The starting design is a 112-residue nanobody set against a recombinase family protein from Clostridium, shown here as what may be a single domain. Its three binding loops (CDR1, CDR2 and CDR3) and part of its framework meet a patch of helix, strand and loop.

Target: MALIGYARVSKKDQNLDRQVDQLKEYGIPKRNMYVEKYSGTSKDRPMLKKMLEELESNDIVVVVDITRISRSSKDLLGLVDEIKEKGASIKSLKGI

Starting nanobody: EVQLVESGGGLVQAGGSLRLSCVASGITSSNNALAWYRQPPGNERDWVATITVRDTYYADSVKGRFTVSRDNAKNTLYLQMNSLEPEDTATYYCWDLWHNIWGQGTLVTVSS

A model of the two together, with the target as the first chain:
Amino acid sequence: MALIGYARVSKKDQNLDRQVDQLKEYGIPKRNMYVEKYSGTSKDRPMLKKMLEELESNDIVVVVDITRISRSSKDLLGLVDEIKEKGASIKSLKGI
Amino acid sequence: EVQLVESGGGLVQAGGSLRLSCVASGITSSNNALAWYRQPPGNERDWVATITVRDTYYADSVKGRFTVSRDNAKNTLYLQMNSLEPEDTATYYCWDLWHNIWGQGTLVTVSS
Repeated sequence: MALIGYARVSKKDQNLDRQVDQLKEYGIPKRNMYVEKYSGTSKDRPMLKKMLEELESNDIVVVVDITRISRSSKDLLGLVDEIKEKGASIKSLKGI
Repeated sequence: EVQLVESGGGLVQAGGSLRLSCVASGITSSNNALAWYRQPPGNERDWVATITVRDTYYADSVKGRFTVSRDNAKNTLYLQMNSLEPEDTATYYCWDLWHNIWGQGTLVTVSS
């Protein structure tokens, strides 16, 4: 039903701006963006948790690079399963 | 500022085909995602299809029968509907996801 953007940056604001721009160019409006900034010391992902809480059936979660949103293959599989359990799907812009 | 006008609805027999159009007018500087929704009589509005700059997405109920496309030169969104079923009877709406703007709708009636 909605295009949902998730962007995660552990470095410069320029890297975050580029991911957000790529998601906007794909078609995701700014109001549907969930943006994670790290201080380098926090393991929490409050924007990911908020996104998952608000996720509805038929929503499409779009990320620039799915390999950068998870620290492990197990964590990634858990995320994909949670998205699918809500009736949504995930799309990576890199990998096509 | 942006207006959406759907057309192409009508009466069609089951198994038939119909092509809907949605023409966008006004300021459209960034219109990268457009969608079709439908509202069956007495029911809520259901998602049908979405097109982005490079991808298309379909509800399971219409996969393989419906094709969303667009002509950016004409600012027009299309929905090609094939193998129509009575359950496809609805008012069809286009939606500009970027501007959060809806069209007026066009009625499609599929008879047996």

Numbering runs sequentially along each chain, without an antibody scheme. In CDR1, Asn32 hydrogen-bonds to the backbone of target Lys24 and Glu25. CDR2 gathers around target Tyr26, with its Asp55 forming a salt bridge to target Lys91. CDR3 lies across target Leu3, Pro29 and Arg31, while framework residues Tyr37 and Trp47 meet target Met1.

All structures and binding effects here come from computer prediction, not laboratory measurement. Every substitution is in the nanobody, and each variant is built on and compared with the running best, initially the starting design.

What happens on changing leucine 97 to glycine and tryptophan 98 to tyrosine? In CDR3, Leu97 touches target Leu3, and Trp98 lies against target Lys24, Ile28 and Pro29.

Result: Predicted binding is about the same, and the starting design stays. Gly97 loses Leu3, Tyr98 covers target Gly27, Ile28 and Pro29, and both keep their backbone hydrogen bonds to target Arg31. Those bonds and a ring at 98 may be enough to hold the loop.

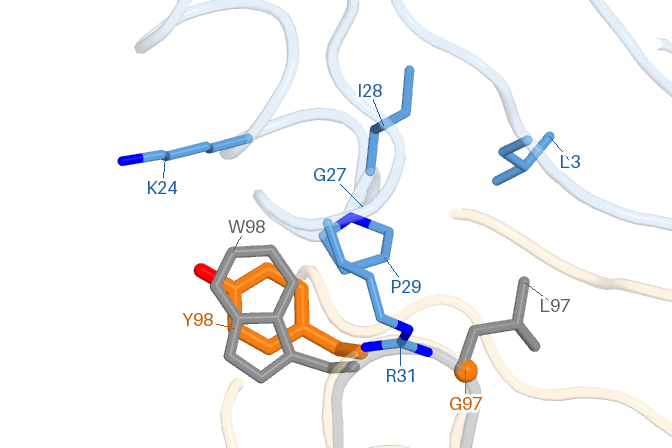
Leucine 97 to glycine and tryptophan 98 to tyrosine near target Leu3, Pro29 and Arg31, with old side chains gray, new ones orange and target residues blue. The close-ups each come from a single predicted structure, whose polar contacts are dashed; a bond that most other predictions lack is treated as absent in the text.

How does the design respond to valine 53 to isoleucine with arginine 54 to aspartate? Both CDR2 residues touch target Tyr26, and Val53 bonds to it backbone to backbone. Arg54 also contacts target Leu93 and sits near the like charge of target Lys91.

Result: The variant is predicted to bind far worse and is dropped. It has no reliable placement on the target. Removing a charge repulsion looks attractive, but lost arginine contacts or extra bulk at 53 could outweigh it.

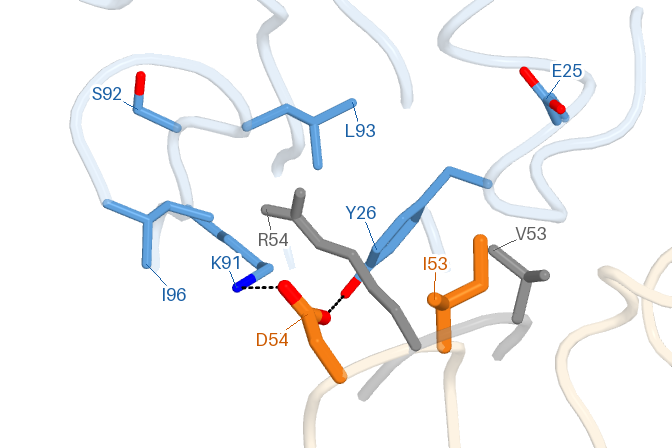
Valine 53 to isoleucine and arginine 54 to aspartate, with target Tyr26, Lys91 and Leu93.

What about threonine 52 to isoleucine plus tyrosine 57 to phenylalanine? In CDR2, Thr52 rests against target Leu3 and Tyr26, while Tyr57 hydrogen-bonds to Tyr26 and touches target Ile60.

Result: The predicted effect is neutral, so neither is kept. Both nonpolar replacements retain the packing, but the hydrogen bond from 57 disappears. Elsewhere, binder Thr50 gains Ile60, while binder Arg54 loses Tyr26 and binder Asn100 loses target Arg31. Gains and losses may cancel.

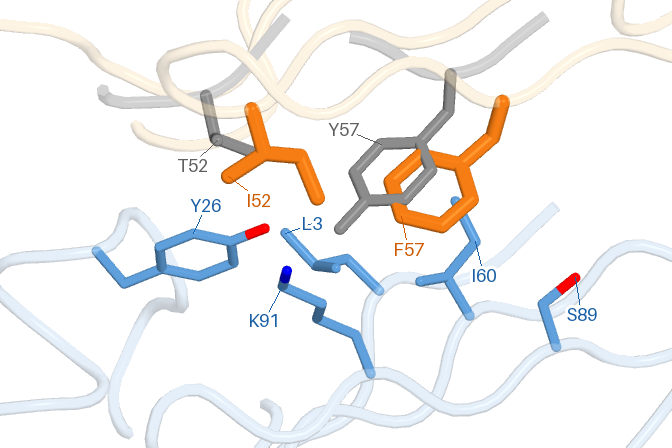
Threonine 52 to isoleucine and tyrosine 57 to phenylalanine, with target Leu3, Tyr26 and Ile60.

What follows from leucine 97 to phenylalanine and asparagine 100 to glutamate? Within CDR3, Leu97 meets target Leu3 and Asn100 leans on target Arg31.

Result: Predicted binding is stronger, and this becomes the running best. Phe97 reaches target Met1 as well as Leu3, and Glu100 forms a salt bridge with Arg31. Broader nonpolar contact and paired charges are both plausible contributors, though this variant cannot separate them.

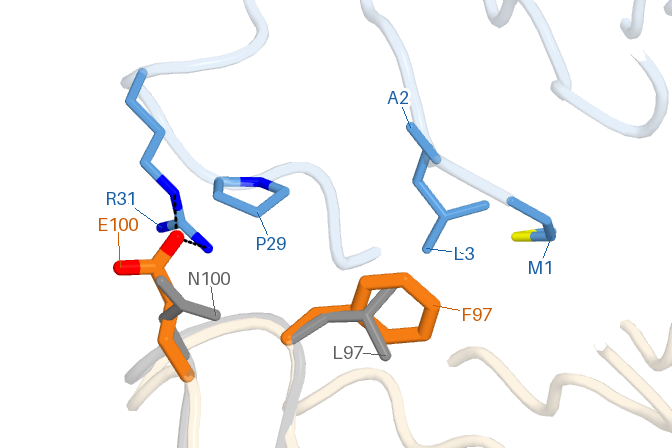
Leucine 97 to phenylalanine and asparagine 100 to glutamate, with target Met1, Leu3 and Arg31.

What does threonine 52 to valine do alone? Thr52 touches target Leu3 and Tyr26, and valine replaces its hydroxyl with a methyl group.

Result: The variant underperforms in silico and is set aside. The nanobody shifts, leaving Val52 against target Lys91 instead. New contacts form with Tyr26 and target Ile60, but binder Tyr37 loses its hydrogen bond to target Met1, among other losses. The cost may lie in the shift more than in valine itself.

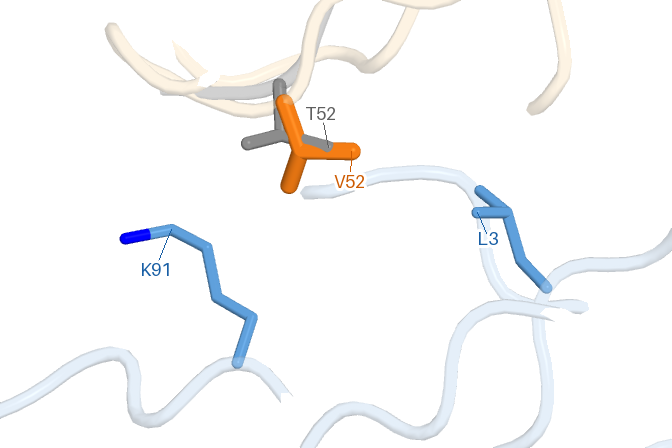
Threonine 52 to valine with target Leu3 and Lys91, the old binder laid onto the new pose.

And threonine 52 to valine together with valine 53 to serine? Thr52 contacts target Leu3 and Tyr26, while Val53 touches Tyr26 and shares a backbone hydrogen bond with it.

Result: This pair is computed to be favorable and joins Phe97 and Glu100 in the running best. Val52 now stays on Leu3 and Tyr26, and Ser53 touches Tyr26 without the backbone bond. Binder Arg54 loses contacts, including its repulsive approach to target Lys91. Since valine alone was unfavorable, the smaller neighbor probably lets the loop accommodate it.

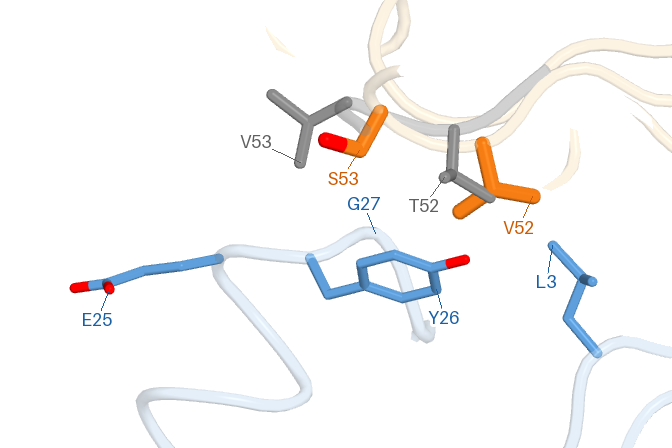
Threonine 52 to valine and valine 53 to serine, with target Leu3, Tyr26 and Gly27.

How does tyrosine 57 to phenylalanine fare by itself? Tyr57 lies against target Ile60 and hydrogen-bonds to target Tyr26.

Result: It outperforms the running best in silico and is carried forward. Phe57 keeps Ile60 and gives up the hydrogen bond, so the contacts alone do not explain the gain. A nonpolar ring may suit this spot, although the same substitution brought no net gain beside Ile52 in the starting design.

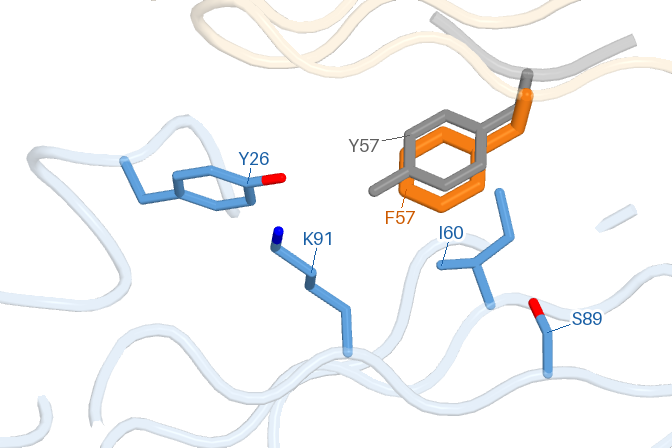
Tyrosine 57 to phenylalanine, with target Tyr26 and Ile60.

What is the effect of phenylalanine 97 to tyrosine? Phe97 covers target Met1 and Leu3, and its backbone bonds to target Arg31.

Result: Predicted binding is weaker, so Phe97 stays. Tyr97 makes the same contacts, leaving no clear explanation. Its hydroxyl may be poorly accommodated beside nonpolar side chains.

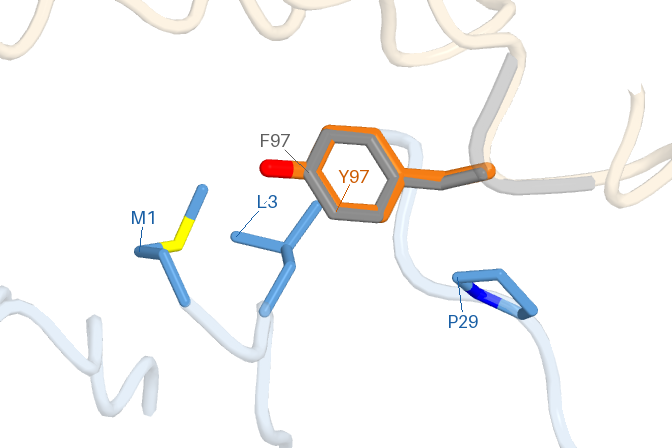
Phenylalanine 97 to tyrosine, with target Met1, Leu3 and Pro29.

What comes of valine 52 to threonine with glutamate 100 to aspartate? In the running best, Val52 touches target Leu3, Tyr26 and Gly27, and Glu100 is salt-bridged to target Arg31.

Result: The predicted effect is strongly negative, and both are discarded. Asp100 still touches Arg31 but forms no salt bridge, probably because it is shorter. Thr52 and binder Trp98 both lose Gly27, and new backbone bonds from binder Ser53 apparently fail to compensate.

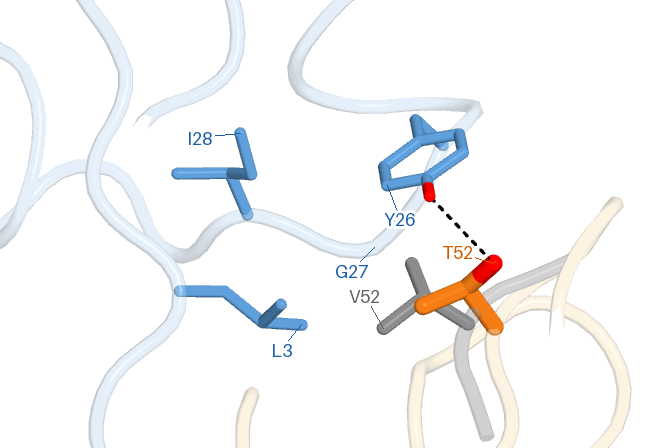
Valine 52 to threonine, with target Leu3, Tyr26 and Gly27.

How do serine 53 to arginine and phenylalanine 97 to aspartate work together? Ser53 sits against target Tyr26, and Phe97 against target Met1 and Leu3.

Result: The pair is computed to be highly unfavorable and is not kept. Arg53 adds a hydrogen bond to the backbone of target Glu25, and Asp97 a salt bridge to target Arg31, but the packing on Met1 and Leu3 vanishes. Glycine at 97 was tolerated earlier, so the added charge there or the bulk at 53 may matter beyond the lost packing.

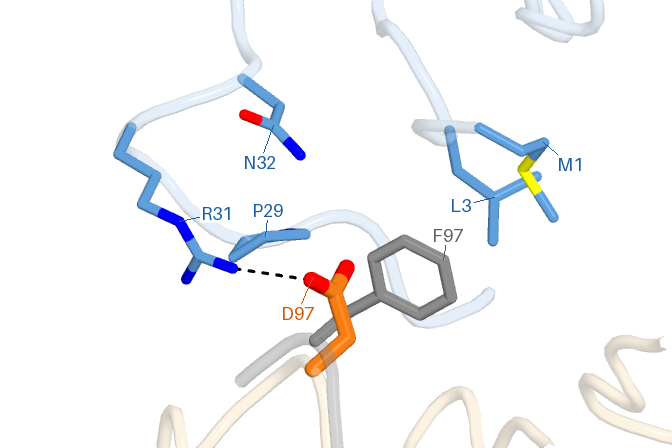
Phenylalanine 97 to aspartate, with target Met1, Leu3 and Arg31.

What happens with phenylalanine 57 to isoleucine? The Phe57 ring rests on target Ile60.

Result: Predicted binding is much weaker, and Phe57 remains. No dependable binding position emerges. Both residues are nonpolar, so the ring's shape or reach probably matters.

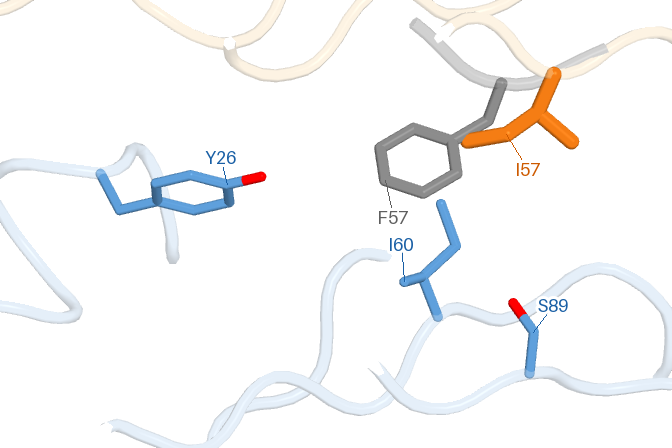
Phenylalanine 57 to isoleucine, with target Tyr26 and Ile60.

What about asparagine 31 to serine plus phenylalanine 57 to leucine? In CDR1, Asn31 now hydrogen-bonds to the backbone of target Lys24 and Glu25, while Phe57 meets target Ile60.

Result: This variant underperforms badly in silico and is dropped. Its placement is too uncertain to read contacts from. Losing the ring would fit the isoleucine result, but the shorter serine could also contribute.

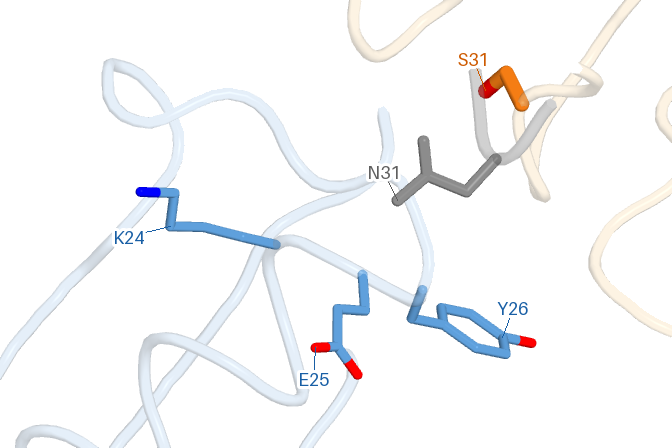
Asparagine 31 to serine, with target Lys24, Glu25 and Tyr26.

What does tryptophan 98 to aspartate do? Trp98 lies over target Gly27 and Pro29, with hydrogen bonds to the Gly27 backbone and target Arg31.

Result: The design is predicted to bind far worse, so Trp98 stays. The complex cannot be modelled with confidence. A small charged group likely cannot cover this loop as a ring does.

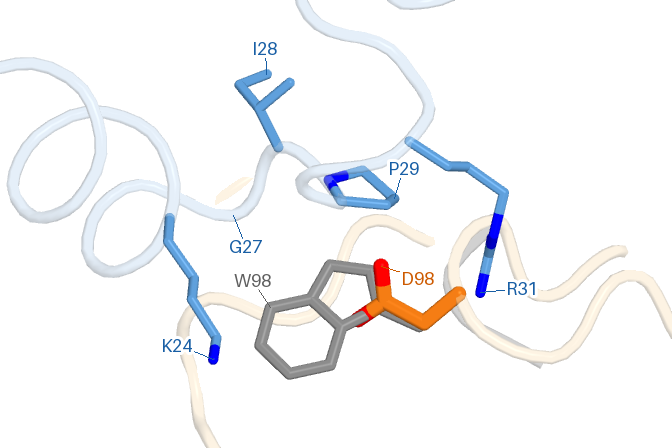
Tryptophan 98 to aspartate near target Gly27, Pro29 and Arg31, the variant laid onto the earlier design's pose.

What follows from phenylalanine 57 to glutamate and phenylalanine 97 to tryptophan? Phe57 contacts target Ile60, and Phe97 contacts target Met1 and Leu3.

Result: The predicted effect is sharply negative, and neither is retained. No trustworthy arrangement is found. Glutamate replaces the ring with a charge beside a nonpolar residue, which could suffice, so the effect of Trp97 remains unknown.

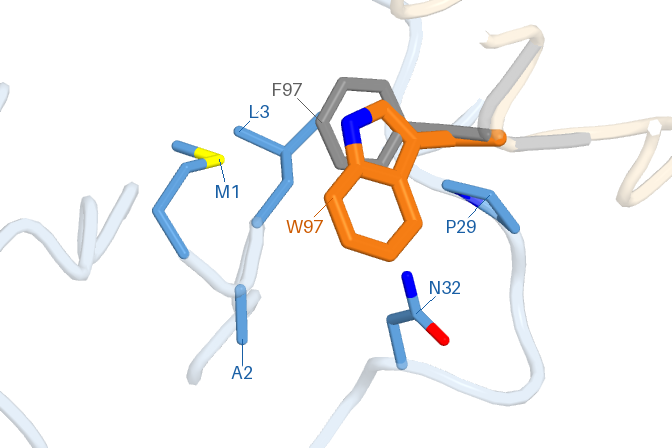
Phenylalanine 97 to tryptophan near target Met1, Leu3 and Pro29, the variant laid onto the earlier design's pose.

How does the design take phenylalanine 97 to tyrosine with tryptophan 98 to lysine? These neighbors cover target Met1 and Leu3, and target Gly27 and Pro29, respectively.

Result: Predicted binding is far weaker, and the running best stands. The nanobody has no well-defined position. Tyr97 alone cost less, suggesting that lysine adds damage by removing the ring at 98.

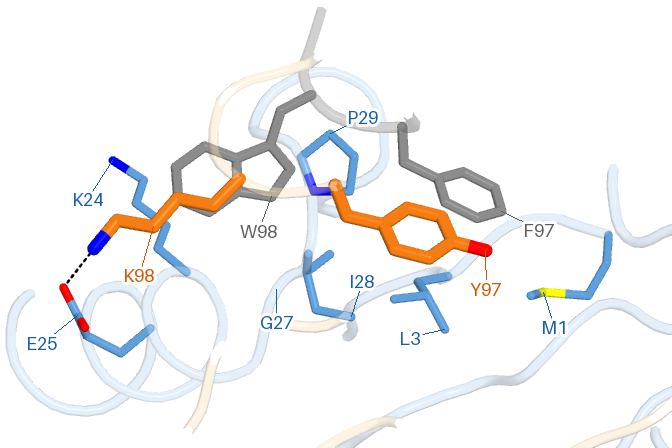
Phenylalanine 97 to tyrosine and tryptophan 98 to lysine, with target Met1, Leu3, Gly27 and Pro29.

What is the effect of tryptophan 98 to glutamate? Trp98 covers target Gly27 and Pro29, close to target Arg31.

Result: The substitution is computed to be very unfavorable and is discarded. Again the placement is unreliable. More reach than aspartate does not help, consistent with a need for an aromatic surface.

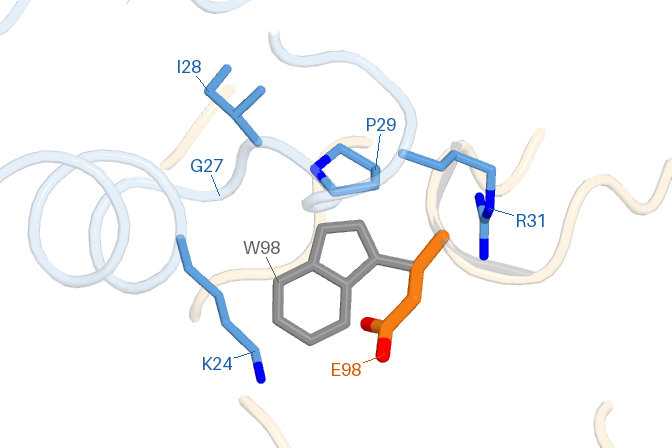
Tryptophan 98 to glutamate near target Gly27, Pro29 and Arg31, the variant laid onto the earlier design's pose.

What comes of serine 53 to alanine with glutamate 100 to aspartate? Ser53 touches target Tyr26, and Glu100 pairs with target Arg31.

Result: This variant is predicted to bind much worse and is not kept. Ala53 retains Tyr26, but Asp100 only grazes Arg31, and binder Asn31 and Val52 each lose contact with the target in places. Both Asp100 variants lack the salt bridge, pointing to side-chain length, though neither isolates it.

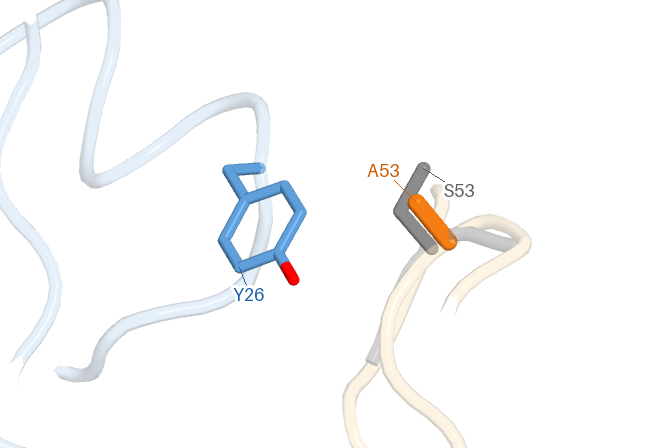
Serine 53 to alanine, with target Tyr26.

The overall best carries Val52, Ser53, Phe57, Phe97 and Glu100. It is predicted to bind far better than the starting design, with a confidently modelled interface.

Final nanobody: EVQLVESGGGLVQAGGSLRLSCVASGITSSNNALAWYRQPPGNERDWVATIVSRDTFYADSVKGRFTVSRDNAKNTLYLQMNSLEPEDTATYYCWDFWHEIWGQGTLVTVSS

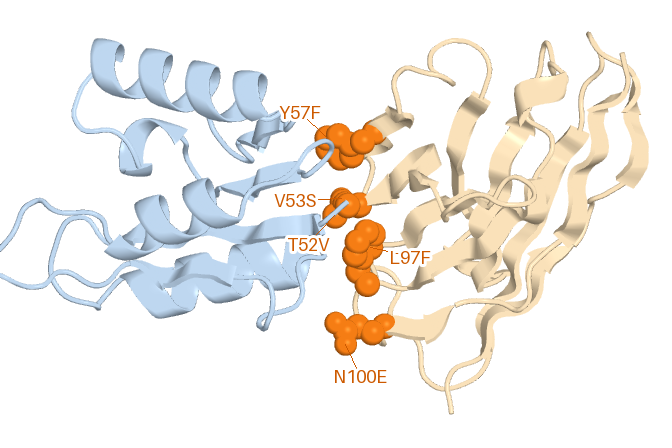
The whole final complex, with the target pale blue, the binder pale orange and side chains that differ from the start as orange spheres.

For this target, the predictions favor aromatic rings at three binder positions: phenylalanine at 57 against target Ile60, phenylalanine at 97 over target Met1 and Leu3, and tryptophan at 98 over target Gly27 and Pro29. Around target Tyr26 they favor valine at 52, provided it is paired with a small neighbor such as serine at 53. At 100 they favor glutamate, long enough to pair with target Arg31. Binder Asn31, Tyr37, Trp47 and Asp55 complete the modelled interface, though none was tested alone.

The predictions argue against replacing the ring at 57 with a branched side chain, putting charge at 98, or adding a hydroxyl to the ring at 97. With less certainty, since these came in pairs, they also disfavor charge at 57 or 97, a bulkier residue at 53, and aspartate at 54 or 100.